# Designing a minibinder against a HipA N-terminal domain

The target was a bacterial HipA N-terminal subdomain 1 domain-containing protein.

Target sequence: MTRAKVYFKNTLAGHLTKEDKQFSFTYNTDYLEQQNAVPISLTLPLSSEPIISKKLHPFFAHLIPEGWLFDLNAQSLKIDAKDEFAMLLATGKECVGAVSVMPDDEETA

Starting binder sequence: SLKEDAVALYFEAKREYFEKGKLFEDVYQEVRQRLTDILDKYEGELNEERRRRIFRHFMLIVRHLQ

Co-folded model of the target and the binder:
């Protein structure tokens, strides 16, 4: 199980989790309770329920390097060429736009 | 193509640093400039968003050579 923090405009919006072959994105309660809360993407509607998918959700998939650049990043950073989640964590901190994805290094248990 | 030029640049940078022993900062700055030139050459295939993403992701792996 691997977990990432997802920021929107420098505010922690939620968490993206990979467990086995499933991905889950969940907004934080504090984020949902903001007076002017907006979804980080129209494809990730505001909800207290996890958004679950077998593949990395398209919104997050668009944050990683495109094809040939993905391959170069995977080789250089020694990331499995099939591991989009690891790539997202390695490259997502400096994403262009309003969203950043960072590793969640804090042990919860 | 953009891909061919960028891939060639990356492997040249690796050779300059690891095989020829150039100072990392020198390699980094040269790559930064040459990548800018490549992106300018192919600007017709890019919008500003894609250009910035390519630049950031490319320079990230160059930084990791160190």
């Amino acid at each position: 199980m691997t977990r990432a923090k997802v920021y929107f405009k420098n505010t922690l919006a939620g968490h993206l989790t990979k467990e086995d072959k499933q991905f889950s994105f969940t907004y934080n309660t504090d984020y949902l309770e903001q007076q002017n809360a907006v979804p980080i993407s129209l494809t990730l509607p505001l909800s207290s329920e996890p958004i679950i998918s077998k593949k990395l959700h398209p919104f997050f998939a668009h944050l990683i390097p495109e094809g040939w650049l993905f391959d170069l990043n995977a080789q250089s950073l020694k990331i499995d060429a099939k591991d989009e989640f690891a790539m997202l964590l390695a490259t997502g901190k400096e994403c262009v736009g309003a969203v950043s994805v960072m590793p969640d290094d804090e042990e919860t248990a | 193509s953009l891909k061919e030029d960028a891939v060639a640049l990356y492997f040249e940078a690796k050779r300059e640093y690891f095989e020829k022993g150039k100072l990392f900062e020198d390699v980094y700055q040269e790559v930064r400039q040459r990548l800018t030139d490549i992106l300018d050459k192919y600007e017709g295939e890019l919008n500003e968003e894609r250009r910035r993403r390519i630049f950031r992701h490319f320079m990230l792996i160059v930084r990791h050579l160190q």

All structures and effects on binding described here came from computational prediction, not from laboratory tests.

## Around the target's W68 and L69

I'd call the first variant, K3L with F58Y, a predicted loser for binding. The binder's K3, in helix 1, had rested against the target's W68, and its F58, in helix 3, against L69. The variant could not be placed reliably, so any cost of putting a hydroxyl beside leucine remained conjecture.

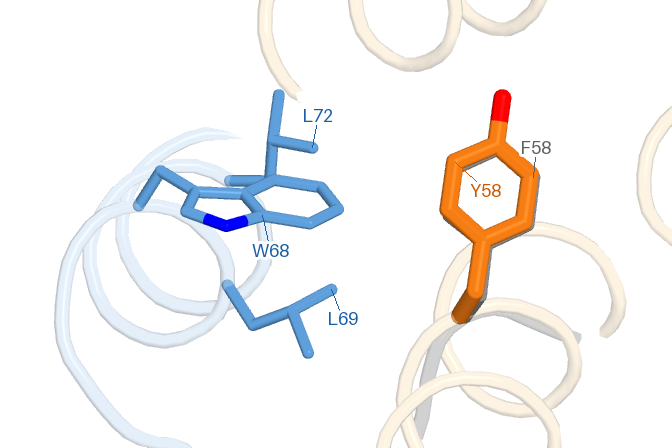
F58Y near target W68, L69 and L72, with the old side chain gray, the new one orange and target residues blue. Dashes in these pictures mark polar contacts in a single prediction; the description keeps to bonds found in a majority of the models.

The K3R, R53E, I54F variant was one to drop, with far worse predicted binding and no dependable bound structure. Binder R53 had hydrogen-bonded to the backbone of target H62, while I54 lay against W68 and L69. Glutamate cannot donate that bond and may also have been repelled by the target's E66.

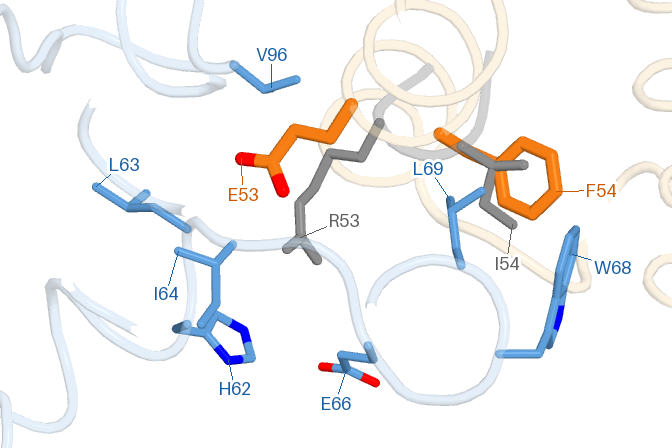
I54F and R53E near target H62, E66, W68 and L69.

With I54W, I61W and H64V in place, the binder was predicted to roughly match the parent sequence, which was retained. W54 kept the target's W68 but lost L69. W61 reached L69, stayed against L72 and N73, and hydrogen-bonded to S76, while V64 still met L77. Binder A6 and L60 lost contacts and Y10 lost its bond to S76, so gains and losses may have cancelled.

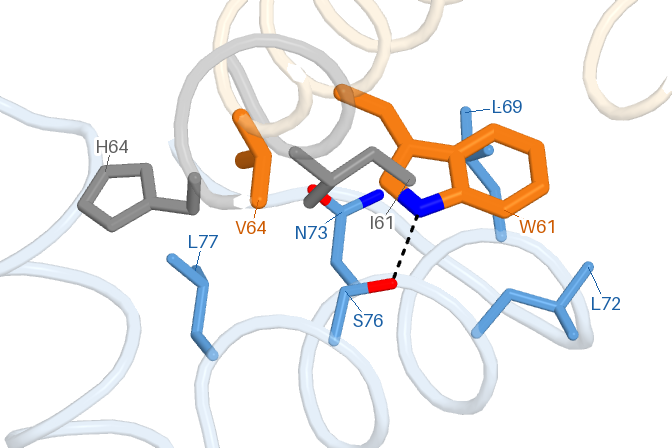
I61W and H64V near target L69, L72, N73, S76 and L77.

## The target's H62 and V96 loops and neighboring helix

What was modeled next was F11Y with E49Y, and it appeared to enhance binding. In helix 1, the new hydroxyl of Y11 hydrogen-bonded to target Q75. In helix 3, E49 had lacked a lasting partner, whereas Y49 laid its ring against target V96. Either addition could have outweighed the loss of binder Y10's bond to S76. This variant became the parent sequence.

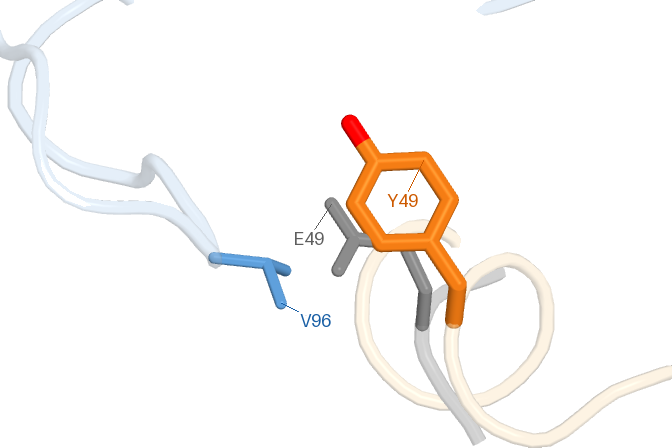
E49Y beside target V96.

I'd call Y49F, R50Y and R53L together a loser for predicted binding. F49 still covered the target's V96 and added H62, but Y50 gave up the salt bridge to E66. L53 only grazed the target, without arginine's hydrogen bonds to the H62 and I64 backbone. The lost polar contacts were the likeliest cost.

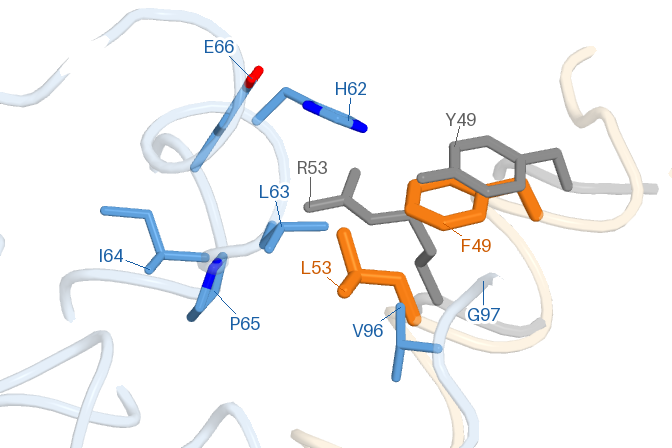
R53L and Y49F near target H62, I64, E66 and V96.

The L2I, A6R variant was a discard, predicted to bind far worse. Both original helix 1 residues had touched the target's W68. No trustworthy complex emerged, but arginine may have been too large for a space that alanine had filled.

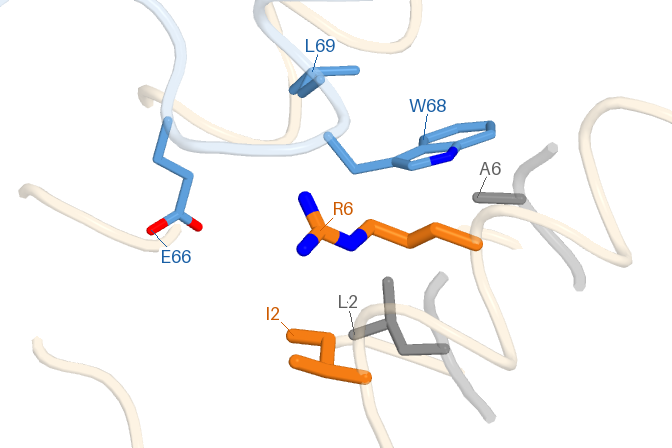
A6R and L2I near target E66, W68 and L69.

With K3E, R56I and I61L in place, the binder was predicted to outbind the parent sequence by a wide margin, and replaced it. E3 still lay against target W68. I56 kept arginine's contact with E94 and added V96, a natural partner for a branched hydrocarbon. L61 retained L72 and N73 but left S76. These modest changes did not fully explain so large a gain, and no single swap could be credited.

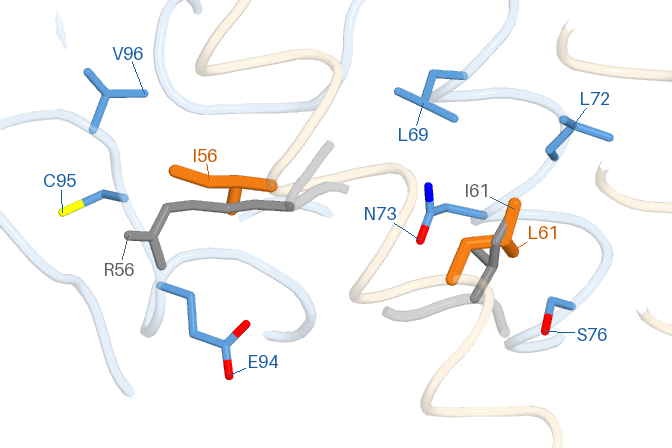
I61L and R56I near target L72, N73, E94 and V96.

## Helix 3 along the target's H62 to N73 stretch

Modeled next were A6V, I54S and L61F, which appeared to impair binding severely and left the binder's placement uncertain. Serine removed much of the nonpolar surface that binder I54 had offered target E66 and W68, and valine may have crowded W68. Size alone was a poor explanation at position 61, where tryptophan had been accommodated earlier.

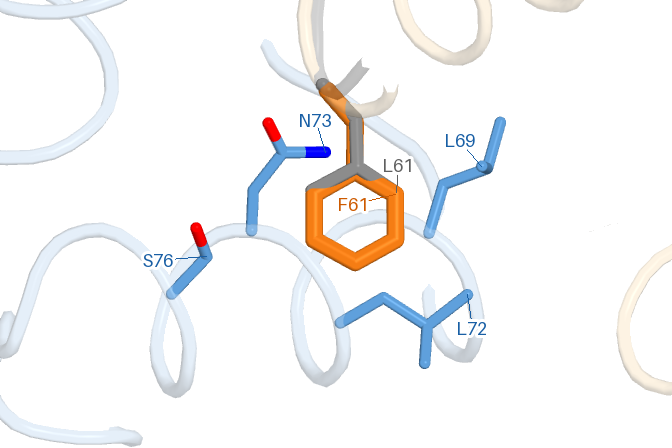
L61F near target L69, L72, N73 and S76.

I'd call V7F, R53H and H57T a heavy loser in the predictions. Binder V7 had touched target W68, R53 had bonded to the H62 and I64 backbone, and H57 had lain across I64, P65 and L69. Without a credible complex, I could only infer that the shorter residues at 53 and 57 might have fallen short of their partners.

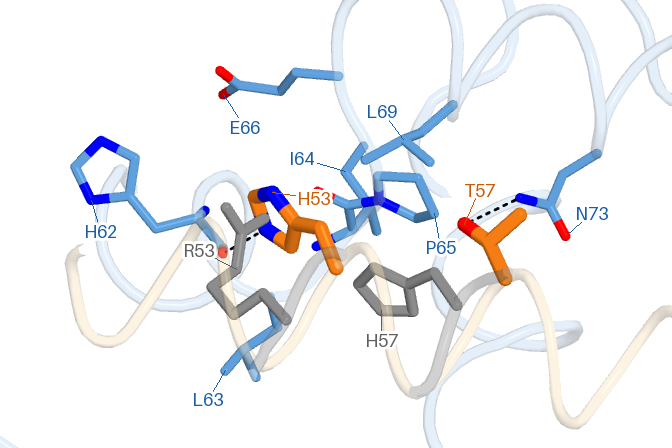
R53H and H57T near target H62, I64, P65 and L69.

The R50A, I56M, L61E variant was another to drop: predicted binding was far worse, with no settled binding mode. Alanine could not keep R50's salt bridge to target E66, and methionine replaced the branched side chain at V96. Glutamate put a charge where leucine had met target L72, plausibly a costly place to shed water.

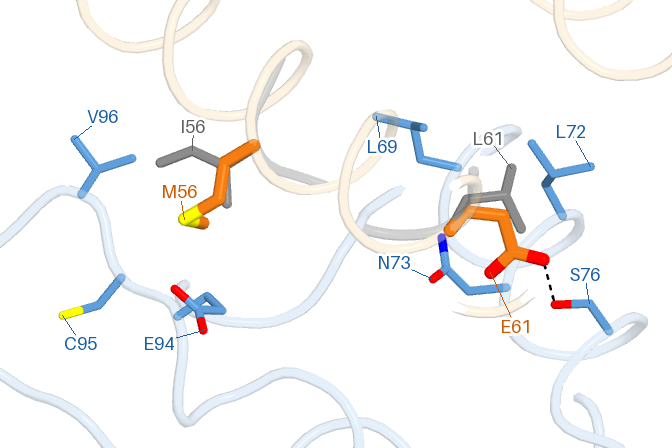
L61E and I56M near target L72, N73, E94 and V96.

With L2Q, R50K and R53Q in place, the binder was expected to bind about as well as the parent sequence, which stayed. Q2 left target W68, and K50 only brushed E66. Q53 preserved the hydrogen bonds to the H62 and I64 backbone, while binder Y10 regained its bond to S76. This suggested that donating hydrogen bonds mattered more at 53 than carrying a charge.

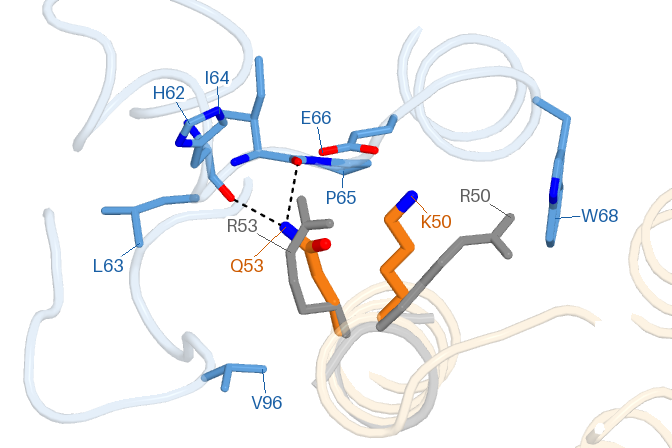
R53Q and R50K near target H62, I64 and E66.

The next model carried R32E, R53K and L60A, which appeared to improve binding. K53 kept the backbone bonds to target H62 and I64 and added a salt bridge to E66. A60 touched E94 where leucine had touched T91, and binder Y10 and L61 both engaged S76. Position 32, in helix 2, had no persistent target contact before or after. The salt bridge was a plausible contributor, though untested alone, and all three swaps entered the parent sequence.

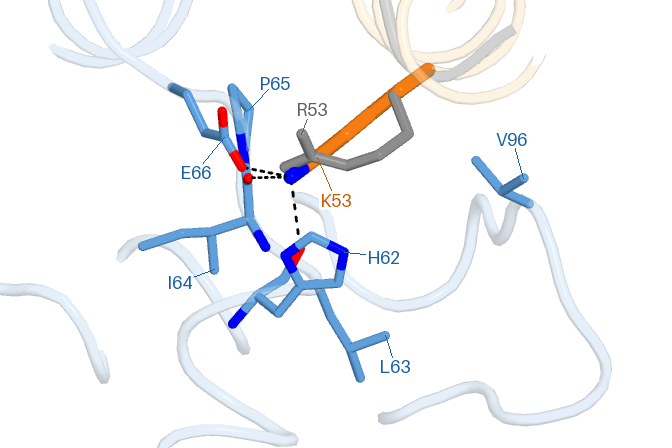
R53K near target H62, I64, E66 and V96.

## The target's W68 to S76 face and the E94 loop

I'd call L2Y with A60P a predicted loser for binding. Y2 still met target W68 and P60 still met E94, although binder K53 no longer packed against E66. The contacts explained little, but proline lacks a backbone NH and may have strained helix 3.

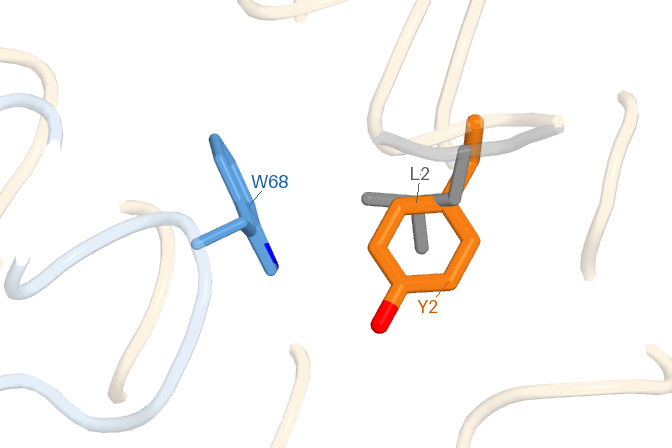
L2Y beside target W68.

The E3F, Y10F, L61M variant was a discard, with far weaker predicted binding. F3 stayed on target W68, but F10 had no hydroxyl to bond with S76. M61 kept L72 and N73 while losing leucine's contacts with S76 and L77. Binder Y11 also slipped off L72, and F58 off W68, suggesting a looser fit along the whole target helix.

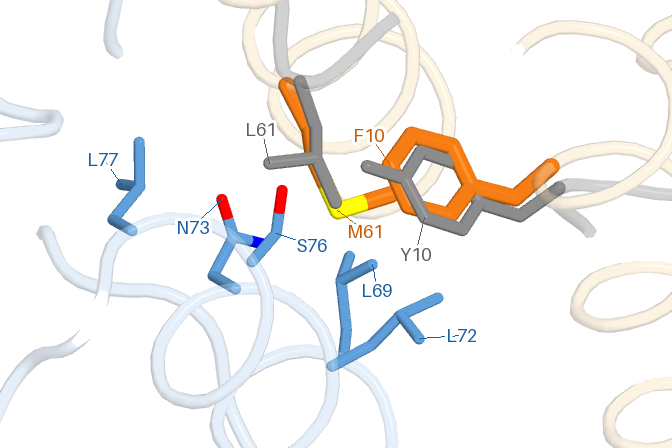
L61M and Y10F near target L72, N73, S76 and L77.

With L2P, E3D and I56Y in place, the binder was predicted to underperform the parent sequence. P2 left target W68, while D3 remained there. Y56 kept V96 but lost E94. Because L2Q had given up W68 in a neutral variant, the poorer fit at 56 or the shorter acid at 3 seemed likelier causes than that missing contact.

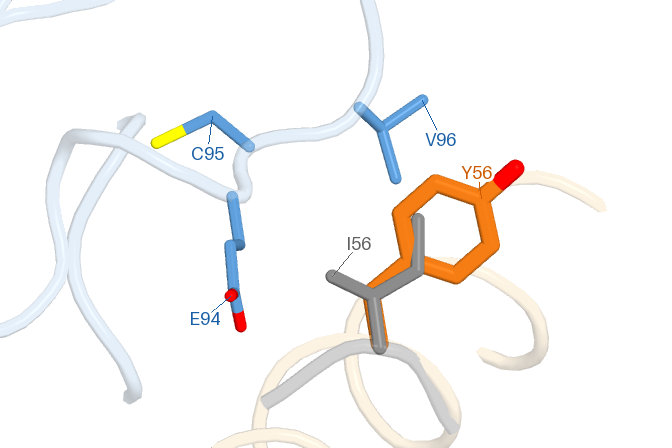
I56Y near target E94, C95 and V96.

Modeled together, L2E, Y10H and A60L appeared to weaken binding greatly. E2 scarcely reached target W68, and L60 returned from E94 to T91. H10 lost S76 and only skimmed L72. Binder Y11 also lost L72 and Q75, and L61 lost S76, so the shorter side chain at 10 may have unsettled its neighbors.

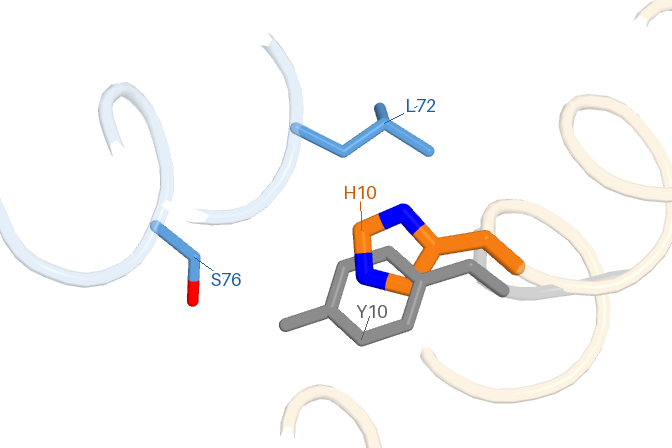
Y10H near target L72 and S76.

## Around the target's P65 and T91

I'd call Y11K, H57Y and F58L a loser for predicted binding. Y57 kept histidine's bond to the target's L63 backbone and its contacts with P65 and L69, adding T91, E94 and V96. However, K11 abandoned L72 and Q75, and L58 abandoned W68 and L69. Losing these aromatic rings probably cost more than Y57 could repay.

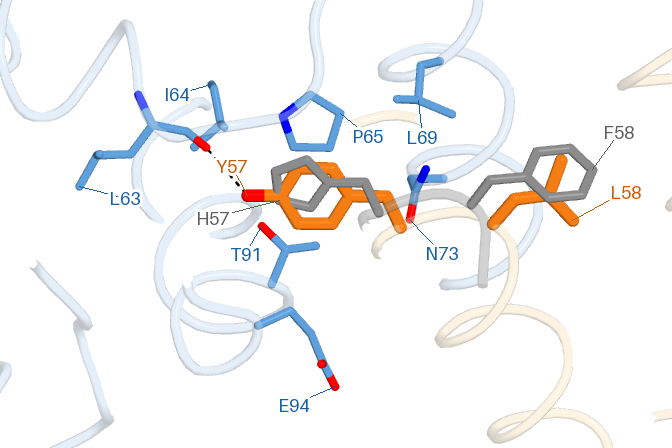
H57Y and F58L near target L63, P65, L69, T91 and E94.

The Y49K, I56W, H57F variant was one to drop, predicted to bind far worse. K49 lost tyrosine's hydrogen bond to target H62 and its packing against H62 and V96. F57 gained I64 and T91 but could not bond to the L63 backbone. W56 added a bond to the E94 backbone, which apparently did not offset these losses or those of binder L2, F58 and A60.

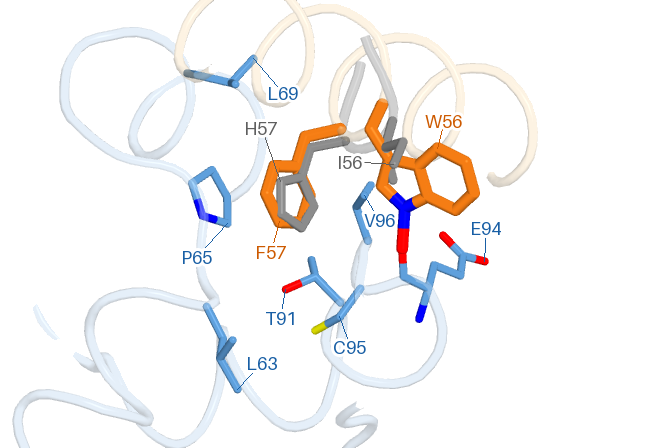
H57F and I56W near target L63, P65, E94 and V96.

## What the target wanted from a binder

The best design carried K3E, F11Y, R32E, E49Y, R53K, R56I, L60A and I61L. It was predicted to bind far better than the start, with a confidently modeled interface.

Final binder sequence: SLEEDAVALYYEAKREYFEKGKLFEDVYQEVEQRLTDILDKYEGELNEYRRRKIFIHFMALVRHLQ

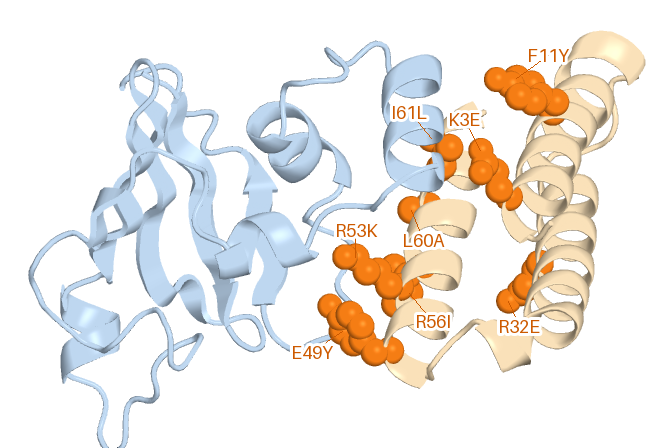
The final complex, with the target pale blue, the binder pale orange and side chains that differ from the start as orange spheres.

Because swaps always came in groups, each preference was an inference. Around the target's W68 and L69, the predictions favored a small A6, nonpolar I54 and aromatic F58, with glutamate at binder position 3; position 2 seemed more forgiving. Along target L72 to L77, they favored L61 and tyrosines at 10 and 11, whose rings covered L72 while their hydroxyls reached S76 and Q75.

At the target's H62 to E66 stretch, the predictions favored hydrogen-bond donors: lysine at 53, which also paired with E66, and histidine at 57. Around target E94 and V96, they favored tyrosine at 49, isoleucine at 56 and alanine at 60.

They argued against enlarging position 6, putting an acid at 53 or 61, placing proline within helix 3, removing the positive charge at 50, and replacing the aromatic residues at 10, 11, 49 or 58 with smaller or charged ones.